# Fitting a nanobody to a STAS domain

The site on this STAS domain-containing protein posed a mixed chemical problem: oily side chains on its helices lay near loops bearing acids and hydroxyl groups. A binder had to cover the former without stranding the latter away from water. Every structure and binding effect described here was computed, not measured.

Target sequence: MMDPLAAVRVILKGDVVVASLEGEVDLSNARDIREDILGSIPNTATGLILDLTNTSYLDSQGIQVLLDVTELLGVRHQRIRLIVPKDALIRQVLSLTSLLSALALDQTMEDALANFQAADL

Starting nanobody: QVQLQESGGGLVQAGGSLRLSCAASGSISLILAMGWYRQAPGKQRELVAHSRLGRPDRYADSVKGRFTISRDNAKNTVYLQMNSLKPEDTAVYYCNANVILSDGNAGFYWGQGTQVTVSS

The predicted pose of the binder on its target:
């Protein structure tokens, strides 16, 4: 059978959910990816680190997933940080979106975790 | 906010060629993808070809080797060169664009469609 276009892998680091999105997100899978990410975040979590290191493509539907997740977490008073490597094309795309008004980008998991802890203070 | 203007459809004999064009206009910061879908009577709309930012062009299996998509980023225009046309290619062809708008929102737009009719 064909491999899925994208996959979401989830781990917990303390009270923070780390979700890694691998592959391509477009109209064909955006709804499923959105549900996978949101379903992985219990109400008791401090928030989400969404790791886009291995995300190879987002179209407008993929961008809408990120906007939707960010909005819902804001309503639930849960924080979100994105990991996007410095050289990734997706970083340039995200810099043109309204996402930057609602969240910050980190380059590495180490930075994301450190910055998440700093926000607690 | 975004308009797609299609041209180049028409009637052509089997074995012939057509070139479709679609220009995107409006408050666009970035075009993530542009491409073509088609819909024949009684059928679902299907992908024909996509030009995607930072990824290889994508084609339906039924058109590979016969159709070529290209993009002129300076004009926000996508082209579909359609060669060796068959009656089965008869459909309304729709331009599609995936964009980041000037206000930072994602946008997903369709053109009005242009008829392609391939006769025997």
């Amino acid at each position: 059978m064909m491999d899925p276009l994208a996959a979401v892998r989830v781990i917990l680091k303390g009270d923070v959910v780390v979700a890694s999105l691998e592959g391509e997100v477009d109209l064909s899978n955006a709804r499923d990816i959105r549900e996978d990410i949101l379903g992985s975040i219990p109400n008791t979590a401090t928030g989400l680190i969404l790791d886009l290191t291995n995300t190879s493509y987002l179209d407008s539907q993929g961008i809408q997933v990120l906007l939707d997740v960010t909005e819902l977490l804001g309503v639930r008073h849960q924080r979100i940080r994105l990991i996007v490597p410095k050289d990734a094309l997706i970083r340039q795309v995200l810099s043109l979106t309204s996402l930057l008004s609602a969240l910050a980008l980190d380059q590495t998991m180490e930075d994301a975790l450190a910055n998440f802890q700093a926000a607690d203070l | 906010q975004v308009q797609l203007q299609e041209s180049g459809g028409g009637l052509v004999q089997a074995g012939g060629s057509l070139r479709l064009s679609c220009a995107a206009s409006g408050s666009i910061s970035l075009i993530l993808a542009m491409g073509w879908y088609r819909q024949a009577p009684g059928k679902q709309r299907e992908l024909v070809a996509h030009s995607r930012l930072g990824r290889p062009d994508r084609y339906a299996d039924s058109v590979k080797g016969r159709f070529t998509i290209s993009r002129d980023n300076a004009k926000n225009t996508v082209y579909l060169q359609m060669n060796s046309l068959k009656p089965e290619d008869t459909a309304v062809y729709y331009c599609n664009a995936n964009v980041i708008l000037s206000d930072g929102n994602a946008g997903f737009y369709w053109g009005q469609g242009t008829q392609v009719t391939v006769s025997s």

Numbering is sequential along each chain, with no antibody scheme.

In the starting model, the binder's CDR1 and CDR3 loops covered the target's V93 and L96, while CDR2 arginines paired with its E24 and D26. Each step changed the best design so far and was compared with it.

## Step 1: G107Y

The backbone of CDR3's G107 hydrogen-bonded to the target's S60. With tyrosine there, predicted affinity fell. No reliable pose emerged; perhaps the ring disturbed this close backbone approach.

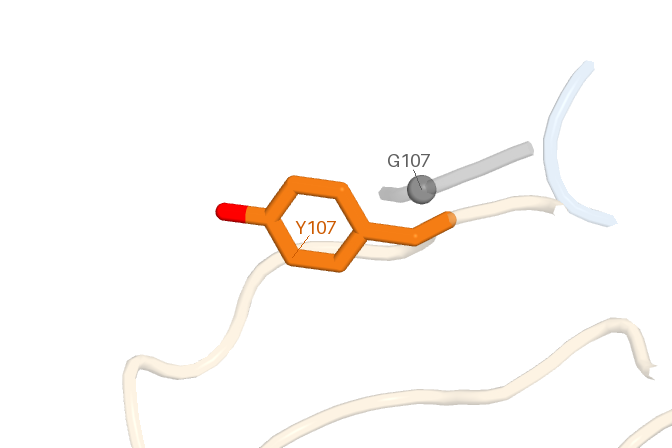
G107Y, with no target residue near enough to draw; close-ups show old side chains gray, new ones orange and target residues blue. Throughout, dashed lines are the polar contacts of just the one model drawn; a bond that most other predictions lack is treated as absent in the text.

## Step 2: L30Q/N105D

CDR1's L30 rested against the target's V93 and L96, while CDR3's N105 grazed its S98. The variant was expected to bind more weakly. Its placement was uncertain, leaving neither change identifiable as the cause.

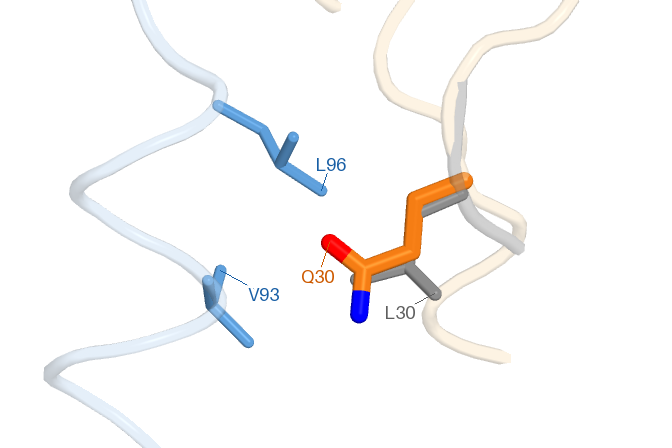
L30Q, overlaid on the earlier pose, near target V93 and L96.

## Step 3: R52Y/N98H

CDR2's R52 formed a salt bridge with the target's E24 and lay against its Y57. CDR3's N98 touched target D59 and hydrogen-bonded to S60. The prediction was that this variant might well bind less tightly. It had no dependable pose; possibly a histidine ring could not reproduce asparagine's bonding geometry, though either change could have mattered.

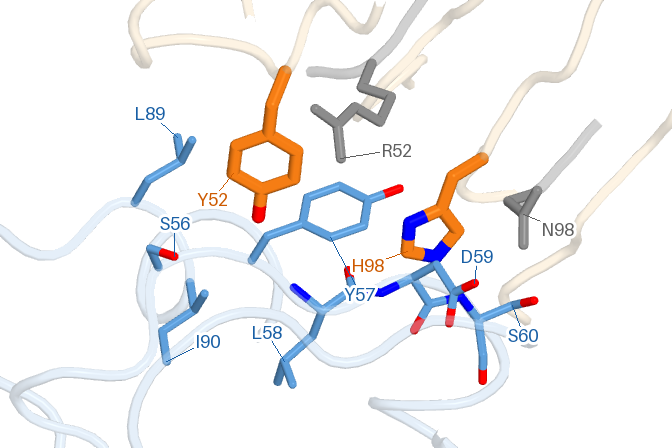
R52Y/N98H near target Y57, D59 and S60.

## Step 4: G104D/G107A

These CDR3 glycines made backbone hydrogen bonds, G104 to the target's S98 and G107 to its S60. Against the best design so far, the pair was predicted to be weaker. The complex could not be modelled with confidence. Glycine allows backbone angles that other residues resist, so losing both may have strained the loop.

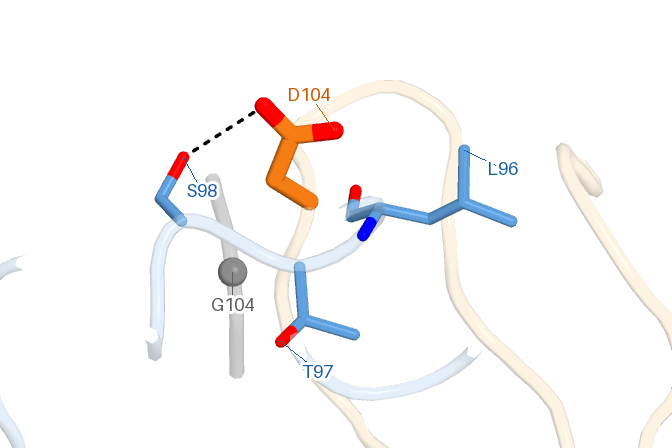
G104D beside target L96, T97 and S98.

## Step 5: A33G

CDR1's A33 only brushed the target's Y57. Removing its methyl group improved predicted binding, and A33G was carried forward. Glycine made the same faint contact, so the contacts did not explain the gain.

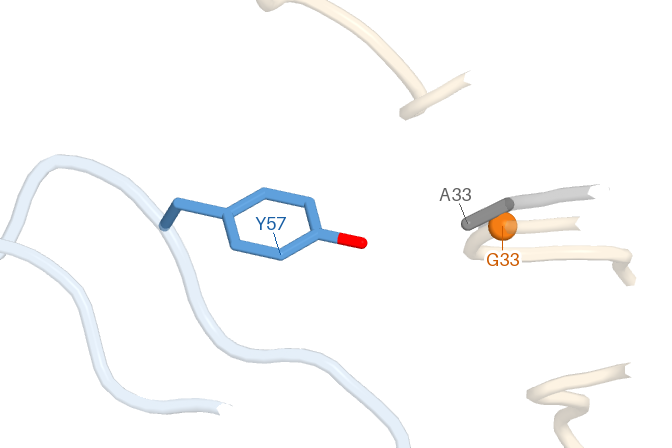
A33G beside target Y57.

## Step 6: V99E/A106Y

In CDR3, V99 skimmed the target's S60, and A106 had started out against its S60 and I63. With both changes in place, predicted affinity dropped sharply, and no trustworthy pose remained. Tyrosine may have overfilled an alanine-sized space, or glutamate may have been repelled by the target's D59.

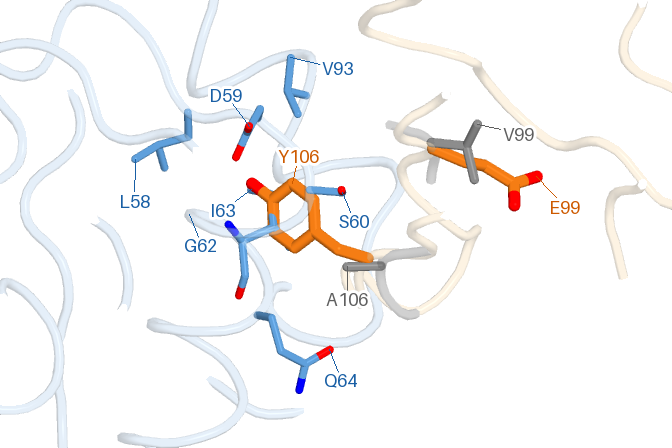
V99E/A106Y, overlaid on the earlier pose, near target D59, S60 and I63.

## Step 7: F108D

CDR3's F108 leaned on the target's L27 and Q61. The aspartate variant was expected to bind more tightly and was kept. D108 only grazed target S60 and Q61, and the binder lost both L32's contact and G107's backbone bond with S60. A small polar group may have suited this spot, although these contacts alone did not account for the gain.

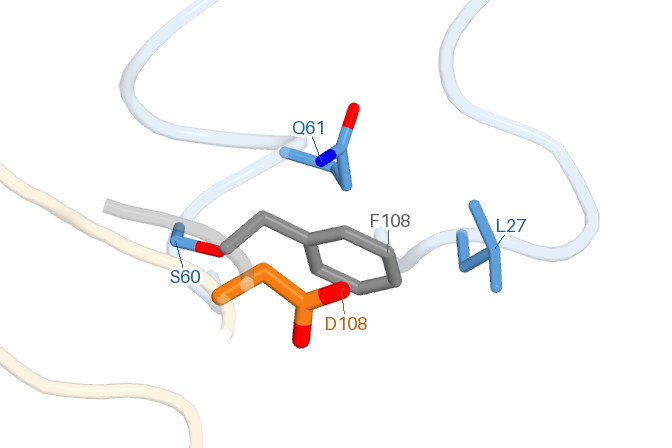
F108D near target L27, S60 and Q61.

## Step 8: L53V/D103S

CDR2's L53 touched the target's L89, and CDR3's D103 lay at the fringe of its S98. In the prediction, this pair bound less tightly. V53 still reached L89, while S103 made no lasting contact. The shorter valine may have covered the leucine less well, but its effect was not isolated.

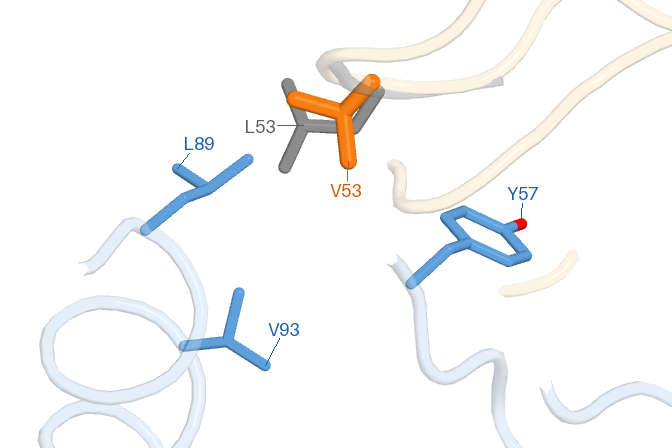
L53V near target Y57, L89 and V93.

## Step 9: L32N

CDR1's L32 sat against the target's D59 and V93, its backbone hydrogen-bonded to Y57. The asparagine variant was predicted to be far weaker and had no reliable pose. Asparagine is close to leucine in size, so polarity was the likely trouble: an amide against valine gives up water without gaining a bonding partner.

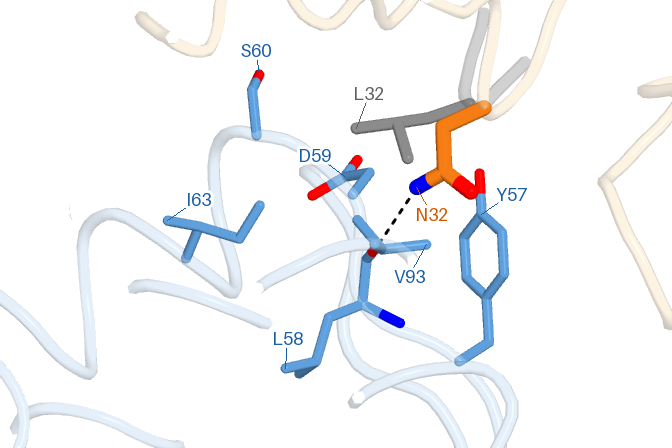
L32N near target Y57, D59 and V93.

## Step 10: S29R/R52P

CDR1's S29 had no persistent target contact, while R52 paired with the target's E24 and touched its Y57. Predicted binding improved, and both changes stayed. R29 lay along target L96 and hydrogen-bonded to its backbone, plausibly using both arginine's greasy stem and its polar tip. P52 kept the Y57 contact without the salt bridge, which was therefore dispensable in this combination.

Elsewhere, binder R58 reached target L5, and D108 bonded to target Q61. Binder L53 and I100 lost contact with target L89 and V93, respectively.

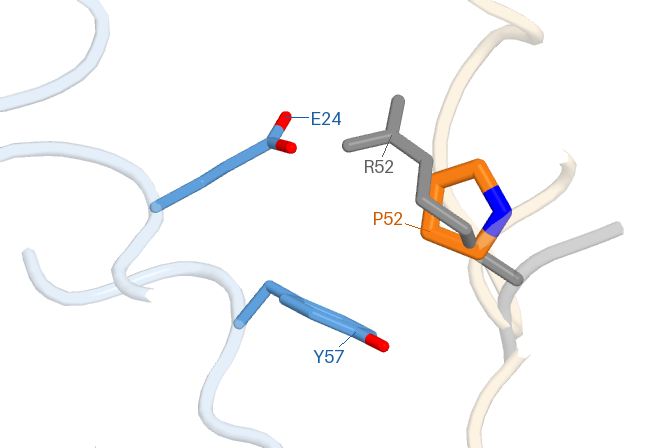
R52P beside target E24 and Y57.

## Step 11: N98D/G107E

The binder's N98 touched target D59 and hydrogen-bonded to S60, including its backbone; G107 by now only skimmed S60. With both acids introduced, predicted affinity rose, and both were retained. D98 preserved the hydrogen bonds and lay against S60, while E107 remained peripheral. A carboxylate is a strong acceptor, which may have offset the like charge of target D59 nearby, though neither change was tested alone. Position 107 evidently could take a side chain here, perhaps because its backbone bond had already gone.

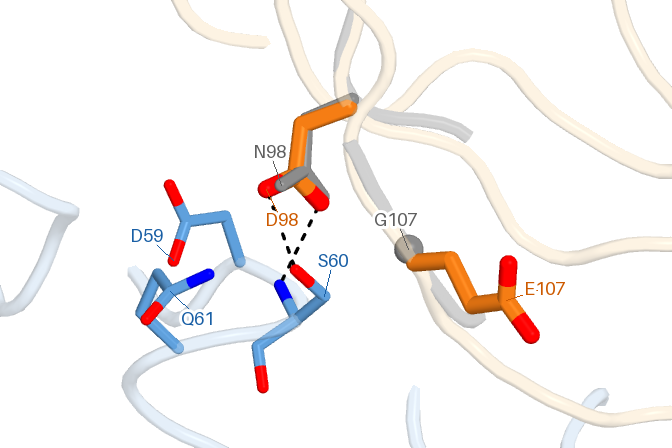
N98D/G107E near target D59, S60 and Q61.

## Step 12: I100W

CDR3's I100 nestled against the target's hydrophobic patch around L96 and T97. The tryptophan variant was expected to bind much more weakly. It could not be placed with confidence, suggesting that the broad, rigid indole did not fit where a branched aliphatic chain had.

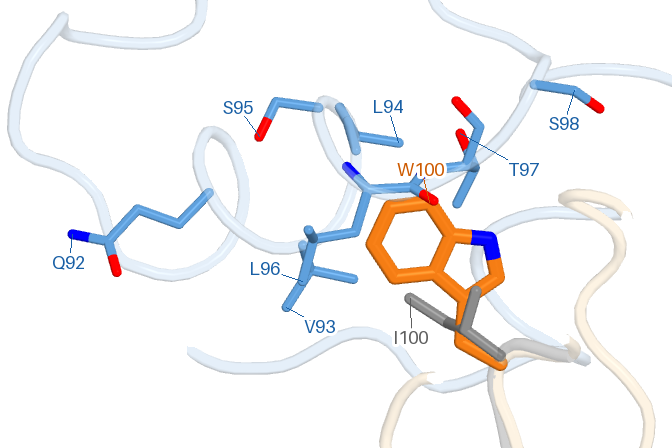
I100W, overlaid on the earlier pose, near target V93, L96 and T97.

## Step 13: G104Y/D108T

The binder's G104 shared a backbone hydrogen bond with target S98, and D108 bonded to target Q61. Modelling suggested that this variant would bind less tightly. Y104 met target T97 but lost the backbone bond, T108 bonded to target S60 and Q61, and R29 lost its hold on L96. The new contacts apparently did not repay those losses.

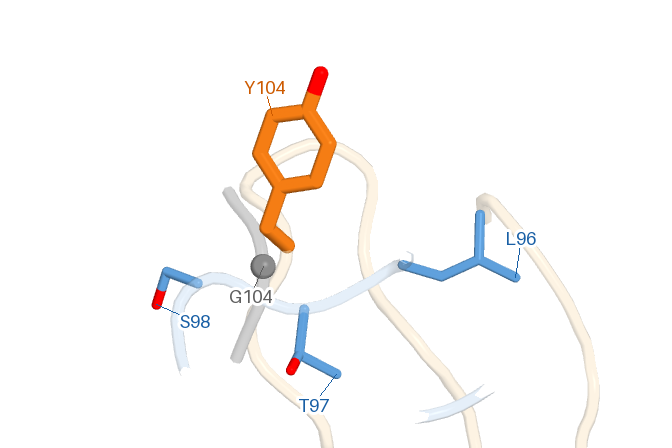
G104Y near target L96, T97 and S98.

## Step 14: L30E/D57N

The binder's L30 touched target L96, while its D57, in CDR2, had no regular target contact. This pair was predicted to be stronger and was carried forward. E30 still lay against L96, presumably through its methylene groups, and N57 stayed clear of the target. The contacts did not explain the gain, but position 30 did not require leucine.

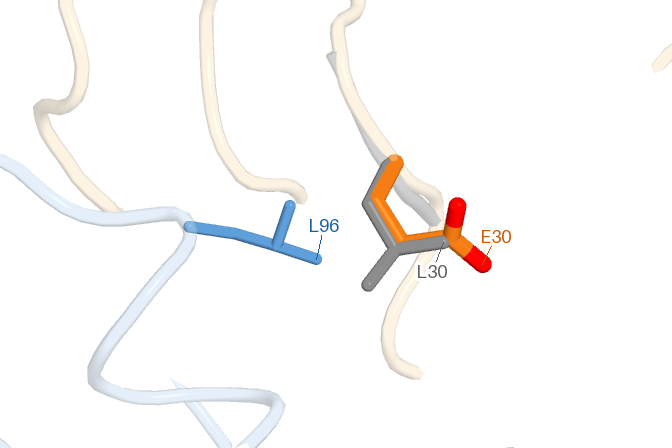
L30E beside target L96.

## Step 15: D108Y

The binder's D108 hydrogen-bonded to the target's Q61. With tyrosine there, predicted binding worsened. Y108 rested against target L27 and Q61, as phenylalanine once had, without the hydrogen bond. Aspartate had now outperformed both rings, suggesting that a compact polar group suited this position better than aromatic cover.

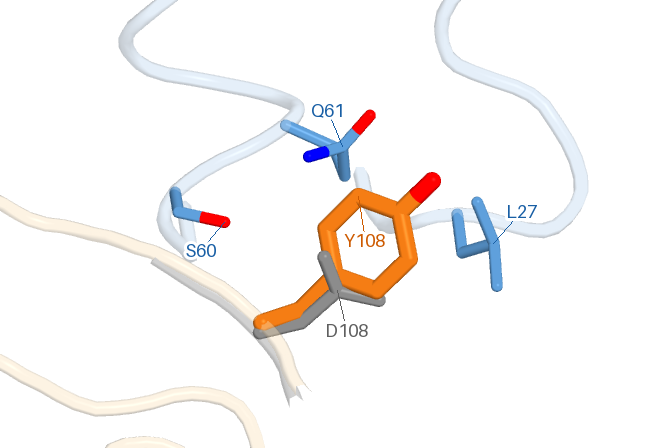
D108Y near target L27, S60 and Q61.

## Step 16: L32Y/D98S

The binder's L32 contacted target Y57, D59 and V93, and its D98 hydrogen-bonded to target S60. Together, these changes cut predicted affinity steeply and left no dependable pose. Tyrosine may have been too bulky, or serine too short to keep the bonds; the two effects could not be separated.

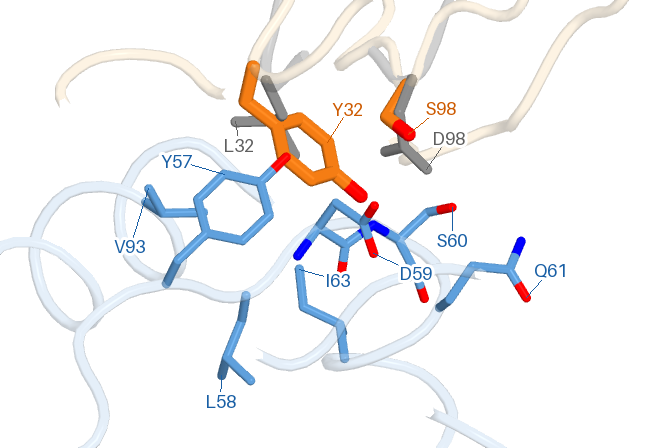
L32Y/D98S, overlaid on the earlier pose, near target D59, S60 and V93.

## The resulting design

The best design overall came from step 14 and carried S29R/L30E/A33G/R52P/D57N/N98D/G107E/F108D. It was predicted to bind far better than the start, with a confidently modelled interface.

Final nanobody: QVQLQESGGGLVQAGGSLRLSCAASGSIREILGMGWYRQAPGKQRELVAHSPLGRPNRYADSVKGRFTISRDNAKNTVYLQMNSLKPEDTAVYYCNADVILSDGNAEDYWGQGTQVTVSS

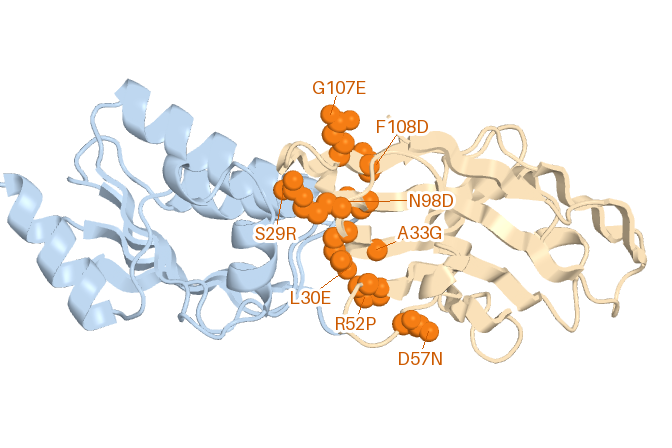
The whole final complex, with the target pale blue, the binder pale orange and side chains that differ from the start as orange spheres.

## What this target wants

At the target's V93, L96 and T97, the predictions favored medium aliphatic side chains: leucine at binder position 32 and isoleucine at 100. Alongside them, binder R29 and E30 offered long chains that lay against L96, with arginine also bonding to its backbone.

At the target's S60 and Q61, they favored compact hydrogen-bond acceptors, namely aspartates at binder positions 98 and 108, with a small alanine at 106. Glycine at binder position 104 preserved the backbone bond to target S98.

The final model also paired binder R55 and R58 with the target's E24 and D26, set H50 and P52 against its Y57, and covered its L27 with framework Y37 and W110. Of these binder positions, only 52 was varied.

The clearest changes to avoid were asparagine at binder position 32, tryptophan at 100, an aromatic ring at 108, and tyrosine at 107, tried only in the starting design. Rings at 32, 52, 98, 104 and 106 also appeared in variants with weaker predicted binding, though always alongside another change.